Side-chain replacements in a nanobody directed at a MarR family regulator

The target was a MarR family winged helix-turn-helix transcriptional regulator from Hoylesella nanceiensis.

Target sequence: MTYEQLKLERQLCFRLYTASRLTTQTYEPFLKQLGITYTQYLVLLVLWEKDDQPINDIGKTLLLGINTISPLIKRMEAQGLVARHNSDKDKRQQLVYLTPKGKEMKEKAAKIPGYM

Starting nanobody, numbered sequentially along the chain: QVQLQESGGGLVQAGGSLRLSCAASGNISTIRYAGWYRQAPGKEREFVAGISDVSTNYADSVKGRFTISRDNAKNTVYLQMNSLKPEDTAVYYCAAPFAGSTRFYWGQGTQVTVSS

Backbone model:
Amino acid sequence: MTYEQLKLERQLCFRLYTASRLTTQTYEPFLKQLGITYTQYLVLLVLWEKDDQPINDIGKTLLLGINTISPLIKRMEAQGLVARHNSDKDKRQQLVYLTPKGKEMKEKAAKIPGYM
Amino acid sequence: QVQLQESGGGLVQAGGSLRLSCAASGNISTIRYAGWYRQAPGKEREFVAGISDVSTNYADSVKGRFTISRDNAKNTVYLQMNSLKPEDTAVYYCAAPFAGSTRFYWGQGTQVTVSS
């Protein structure tokens, strides 16, 4: 039985999904040249606007839970893009900030064609 | 202001070892992050190793051969380089942020030359 309300073309969520996929696919070749993934690029965008902020706040901005954002940050550390330190105000809180490589990446990323 | 001074570079045979030091002087409290970077002739500067309050990280090309450490009492960061290869030949720079800031100071560099 065919249900009109279940067709992909009638789903707002599917249209948003395909738009997001097309956008990320457009950026992938340029980000590959920079050696970063799209999700890593989003973390950098967050930090380029406000550096030195809690892991959880970065996750909140990107709508990512701790189980996703934490491994992502660890990988970016291993690439030398970011570093973590304990907060002076709350030593249980880890703050994330850009390394020189992470800061220099902003200038390289600014040369990406302006599709967005 | 704050100055970073690298030392310990020199000429060494392949398979040999060197220990680089990066001493911070001036009005700096505690080094939260320090990174070692290197630049070979005609190449871009690349990340080598980093140390923070919570982790150490290494470039893949040096993992297992280089060890970064620090002595907070002396405001000094070290890079122990073992099993050196000719491709490790470069000027090595250290970088560290200002206290309470994410801006970075850079040293003037120390030359490491590995002969075959």

All structures and binding outcomes described here were computed, and none was measured.

The first variant carried Y33I in CDR1 and S52A in CDR2. Y33 had packed against target A83, Y97 and T99, while S52 only grazed target E77 and R84. The variant scored below the starting design, which remained the incumbent. The model could not place it reliably; isoleucine may have covered less of the surface beneath the tyrosine ring.

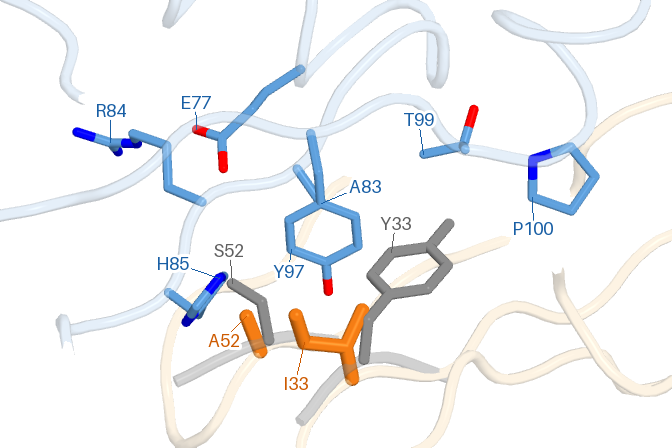
Y33I and S52A, laid onto the earlier pose near target E77, A83, R84, Y97 and T99, with old side chains gray, new ones orange and target residues blue. Throughout, dashed lines are the polar contacts of just the one model drawn; the text goes by what most predictions agree on, which may be fewer bonds.

N57H in CDR2 was paired with T102W in CDR3. N57 had rested on target E77 and A78 in a helix, and T102 on target D51. By the model, this variant was less likely to bind than the incumbent. Its pose was uncertain, although both replacements added bulk that could have crowded existing contacts.

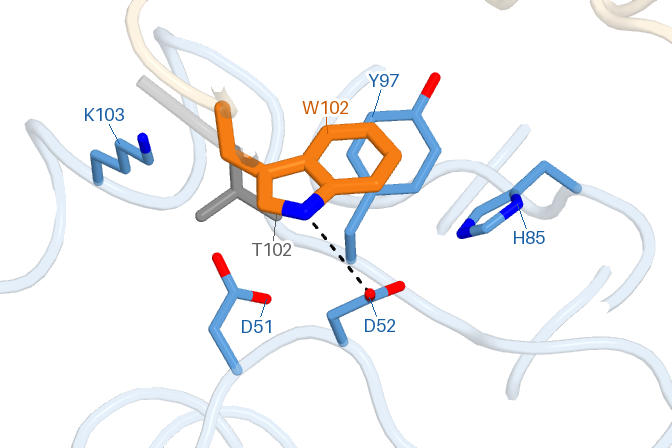
T102W near target D51, D52, H85, Y97 and K103.

R32H and T102D came next. R32, in CDR1, had packed on and hydrogen-bonded to target H85 and formed a salt bridge with target D88, while T102 lay against target D51. The pair scored below the incumbent and gave no dependable pose. Histidine probably could not sustain the salt bridge, and aspartate may have been repelled by D51.

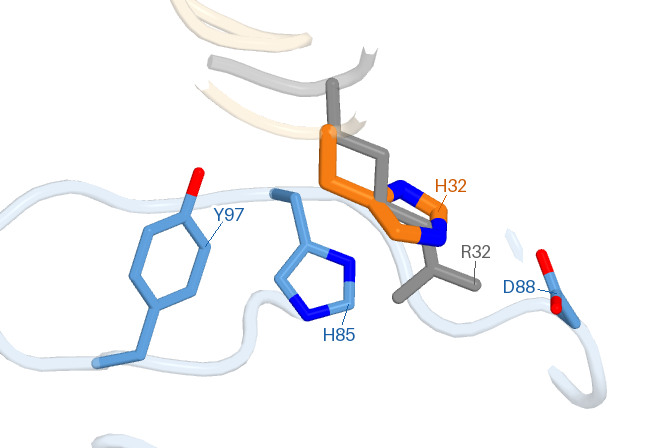
R32H near target H85, D88 and Y97.

Y58I altered a CDR2 residue that brushed target A78, and the accompanying T102Y altered the threonine beside target D51. The model judged binding less likely than for the incumbent and left the complex unresolved. Tryptophan, aspartate and tyrosine at 102 had all appeared in losing variants, perhaps because the starting loop suited a small neutral residue, but none was tested alone.

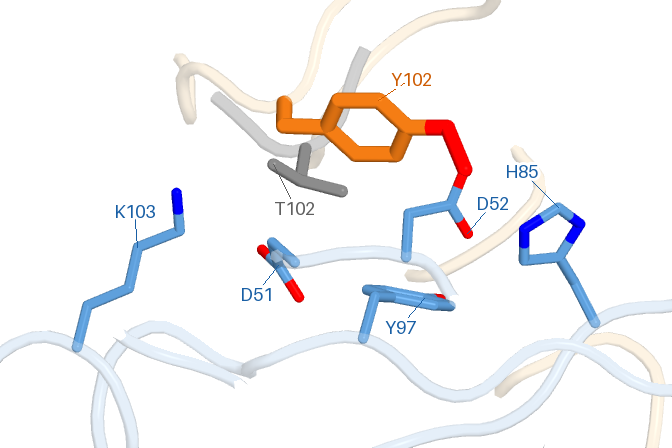
T102Y near target D51, D52, H85, Y97 and K103.

S52F and S55D both lay in CDR2, where S52 had lightly touched target E77 and R84 and S55 had hydrogen-bonded to E77. This variant fell below the incumbent in score. No reliable arrangement emerged, but a carboxylate facing E77 was a plausible liability, as was a large ring in place of serine.

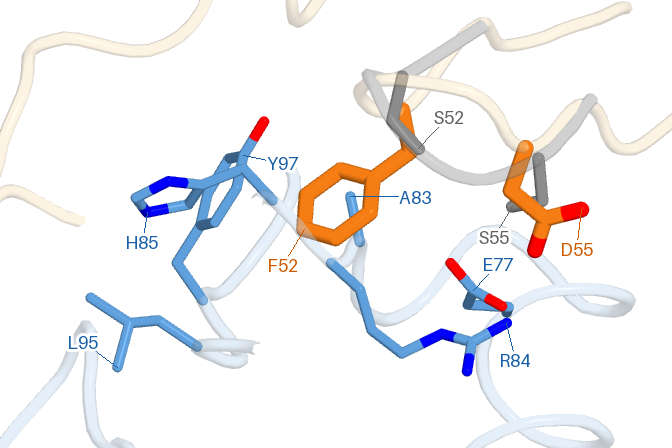
S52F and S55D, laid onto the earlier pose near target E77, A83, R84 and H85.

V54I was combined with S55G. V54 had packed on R84 in a target strand, next to the hydrogen bond between binder S55 and target E77. The modelled likelihood of binding dropped, and the pose was not well defined. Glycine removed a hydroxyl and may have loosened CDR2, though its effect could not be separated from that of isoleucine.

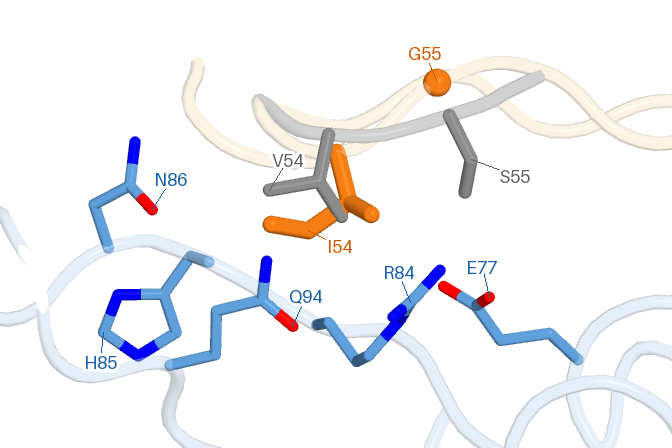
V54I and S55G, laid onto the earlier pose near target E77, R84, H85 and Q94.

The next variant combined R32Q, D53S and F104I. R32 had engaged target H85 and D88, and D53 in CDR2 had skimmed target R84, H85 and N86. F104 in CDR3 had packed along target Y97, L98, T99, P100 and K103. The variant scored below the incumbent, with no trustworthy pose. Losing either the arginine's charge or the broad aromatic face at 104 could have accounted for this.

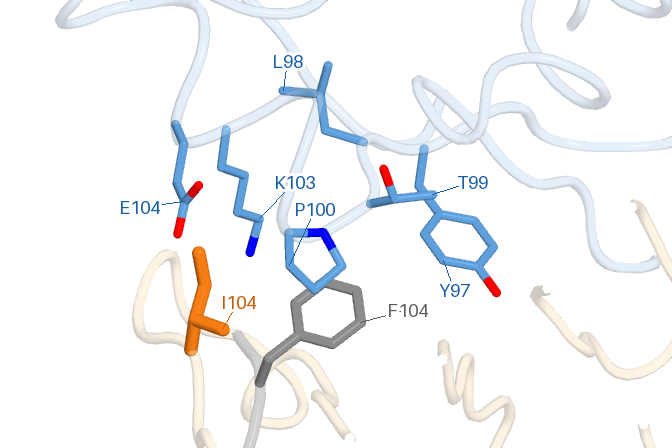
F104I near target Y97, L98, T99, P100 and K103.

Y33F removed the hydroxyl from the ring lying on target A83, Y97 and T99, and S52R lengthened a side chain that scarcely reached target E77 and R84. By the model, the result was far less likely to bind than the incumbent. Its placement was uncertain. Arginine may have been crowded or repelled by R84, and a role for the missing hydroxyl could not be excluded.

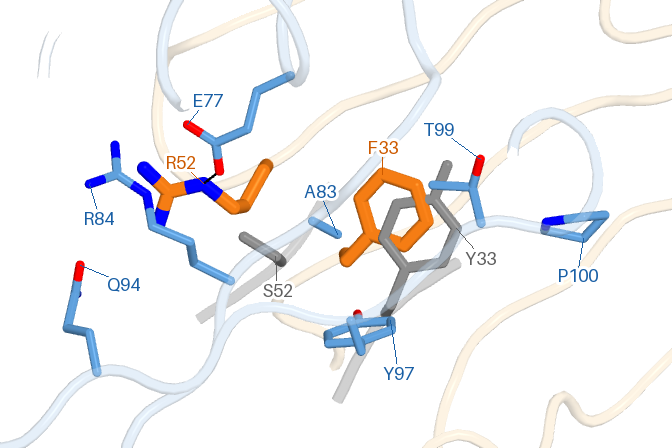
Y33F and S52R near target E77, A83, R84, Y97 and T99.

D53N and N57Y were made together. D53 had made only glancing contact with target R84, H85 and N86, whereas N57 had packed on target E77 and A78. The score was below the incumbent's, and the model settled on no clear pose. Tyrosine, like histidine earlier, may have been too bulky against the target helix.

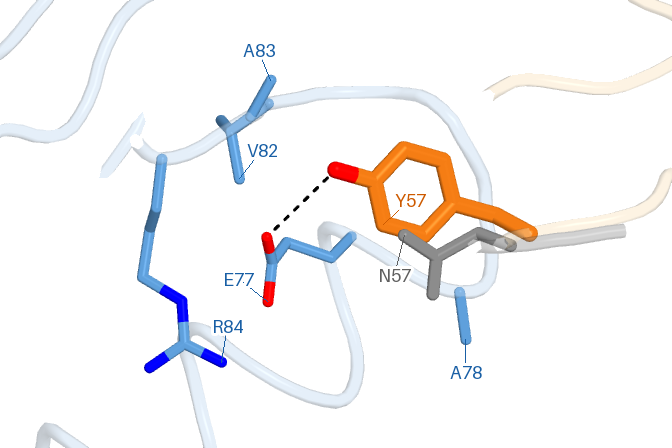
N57Y near target E77, A78, A83 and R84.

T30S, V54L and F104Y followed. T30, in CDR1, had no stable target contact, V54 lay on target R84, and F104 covered target Y97 through P100 and K103. The variant scored above the incumbent and replaced it, carrying all three edits forward. S30 still made no steady contact, but L54 reached target H85 and Q94 as well as R84. Y104 no longer packed on target Y97, kept the other contacts and hydrogen-bonded to the backbone of target L98. Binder N57 also gained a hydrogen bond to the target E77 backbone. Leucine's longer reach and tyrosine's hydroxyl were both plausible contributors.

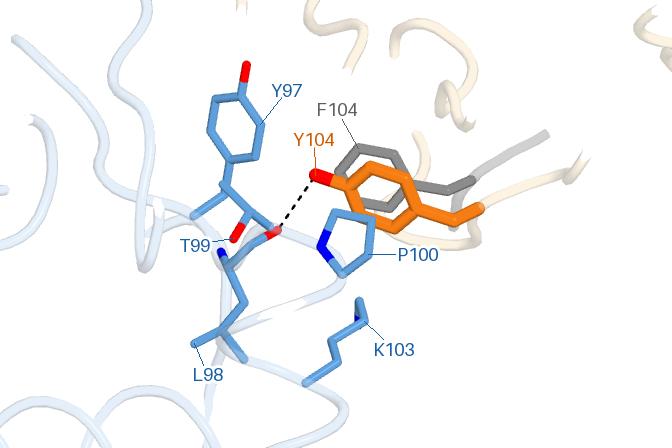
F104Y near target Y97, L98, T99, P100 and K103.

S55A removed the hydroxyl bonded to target E77, and R103E reversed the charge of a CDR3 residue without a stable target contact. This variant was more likely to bind, by the model, and became the incumbent with both replacements. A55 packed on E77, E103 just touched target K103, and framework F47 gained contact with target K101. The serine's hydrogen bond thus seemed dispensable, and glutamate may have suited the nearby lysine better than arginine had, although no salt bridge was seen.

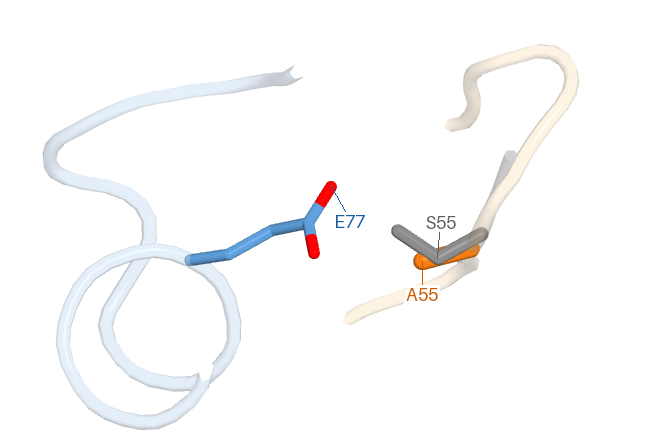
S55A beside target E77.

P97L and A99K changed two CDR3 residues, neither of which had touched the target consistently. The variant scored far above the incumbent, and both replacements were retained. Binder L97 now packed on target Y97, while K99 made no steady contact. Binder Y33 extended to target P100, and binder T102 lost its packing on target D51 and a backbone hydrogen bond with target K103. Leucine probably supplied a useful nonpolar contact, and removing proline may have let the loop resettle, but an indirect contribution from lysine remained possible.

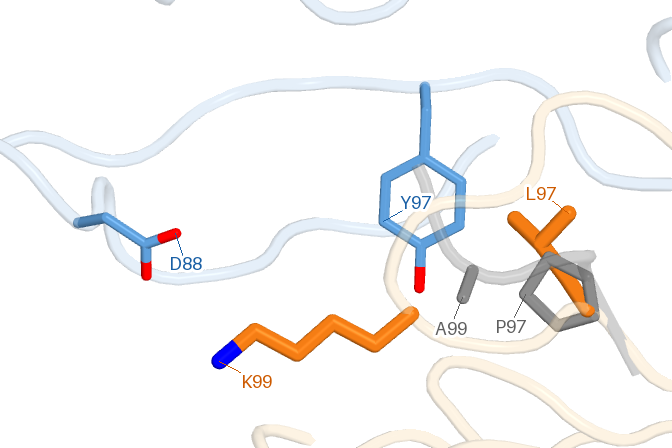
P97L and A99K with target D88 and Y97.

L97M and Y104H were then introduced. Binder L97 had rested on target Y97, and Y104 had bonded to the target L98 backbone while packing on L98, T99, P100 and K103. The model rated this variant less likely to bind than the incumbent. M97 touched target Y97, T99, P100 and K103, while H104 packed on target P100, K103 and E104 and hydrogen-bonded to E104, losing L98 and T99. Framework Y37 exchanged target P100 for K101 and a hydrogen bond to the G80 backbone, F47 reached target A78, and N57 lost its bond to the target E77 backbone. The binder appeared to have shifted, and the new contacts may not have repaid the lost ones.

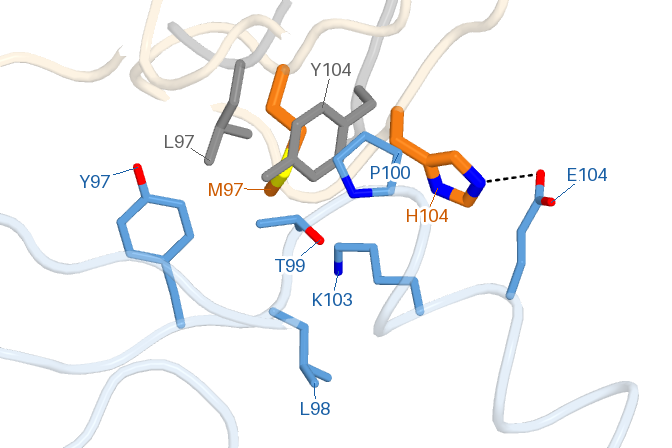
Y104H and L97M near target Y97, L98, T99, P100, K103 and E104.

Another variant combined Y33R, L97Y and Y104P. Binder Y33 had covered target A83, Y97, T99 and P100, binder L97 had met target Y97, and Y104 had spanned target L98 to P100 and K103. It scored far below the incumbent and could not be positioned with confidence. Removing both existing tyrosine rings probably dismantled much of the central packing, and proline could not donate the hydrogen bond to L98.

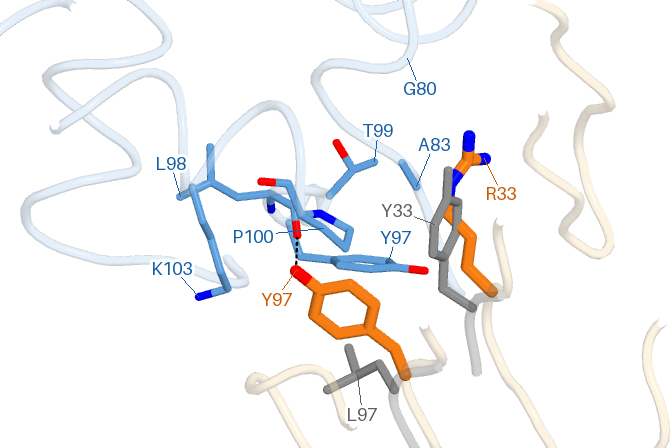
Y33R and L97Y near target A83, Y97, T99 and P100.

L54T and L97F replaced the leucines that had packed on target R84 and H85 and on target Y97, respectively. Binding was less likely than for the incumbent, by the model. T54 stayed on R84 and hydrogen-bonded to its backbone and to target E77, but lost H85. F97 touched only target Y97, as leucine had. The added polar bonds may not have offset burial costs and reduced packing, or the ring may have fitted less well; the contacts did not distinguish these possibilities.

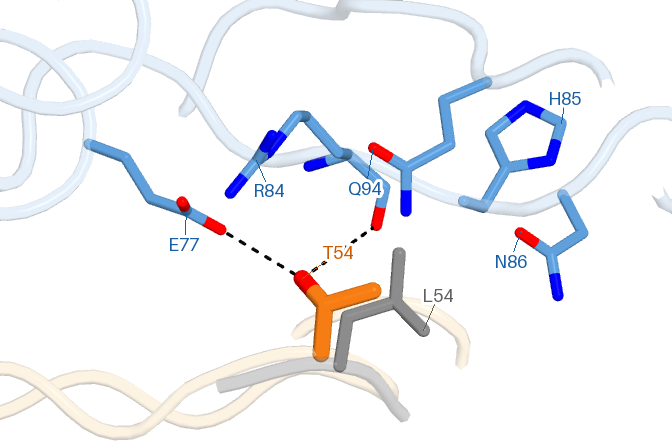
L54T near target E77, R84, H85 and Q94.

Y33R was also tried with N57I. Y33 had lain across target A83, Y97, T99 and P100, and N57 had packed on target E77 and A78 while bonding to the E77 backbone. The score fell far below the incumbent's, and no credible pose resulted. Arginine probably suited this largely nonpolar patch poorly, and isoleucine lacked a hydrogen-bonding side chain.

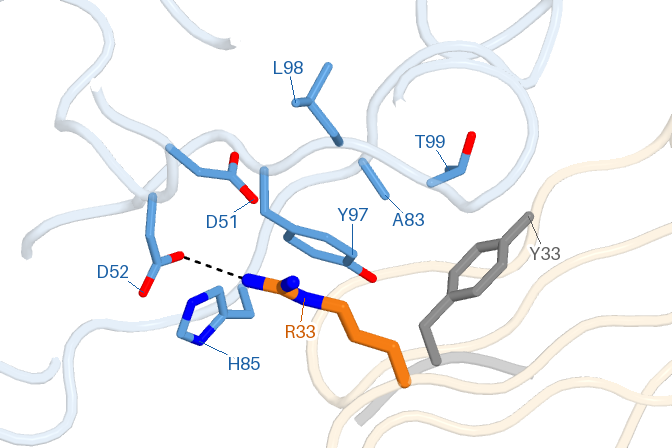
Y33R near target A83, H85, Y97 and T99.

The best design overall was the incumbent established by P97L and A99K, which also carried T30S, V54L, S55A, R103E and F104Y. It scored far above the starting nanobody, and its predicted interface was confident.

Final sequence: QVQLQESGGGLVQAGGSLRLSCAASGNISSIRYAGWYRQAPGKEREFVAGISDLATNYADSVKGRFTISRDNAKNTVYLQMNSLKPEDTAVYYCAALFKGSTEYYWGQGTQVTVSS

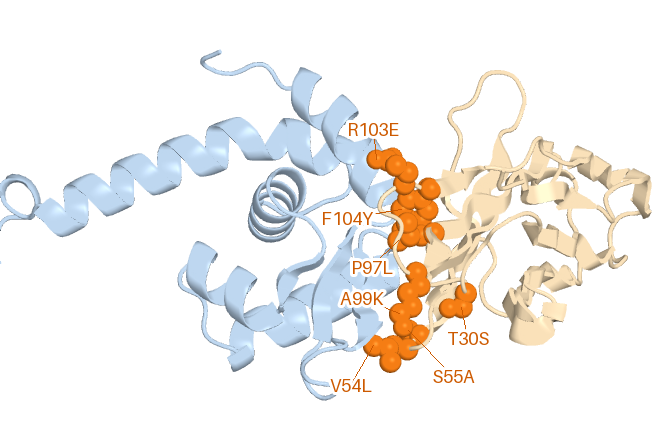
The final complex, with the target pale blue, the binder pale orange and side chains that differ from the start as orange spheres.

The predictions favored aromatic and aliphatic cover over target A83 and Y97 through P100. Binder Y33 spanned this patch, L97 met target Y97, and Y104 combined packing with a hydrogen bond to the target L98 backbone. Framework Y37 and W106 lay on target P100, F47 met target G80 and K101, and E44 formed a salt bridge with target K108. On the CDR1 and CDR2 side, the model favored leucine at 54 against target R84 and H85, a compact hydrogen-bonding asparagine at 57 beside target E77, and R32 packed on target H85 and Y97, even without its original salt bridge.

The predictions disfavored variants that replaced binder Y33, lost the six-membered ring at 104, added bulk at 52, 57 or 102, or placed an acid at 55 or 102 near target carboxylates. Because replacements were always made in combination, these preferences remained inferences. Additional contacts alone did not ensure better predicted binding, and the favored design paired broad packing with hydrogen bonds to the target backbone.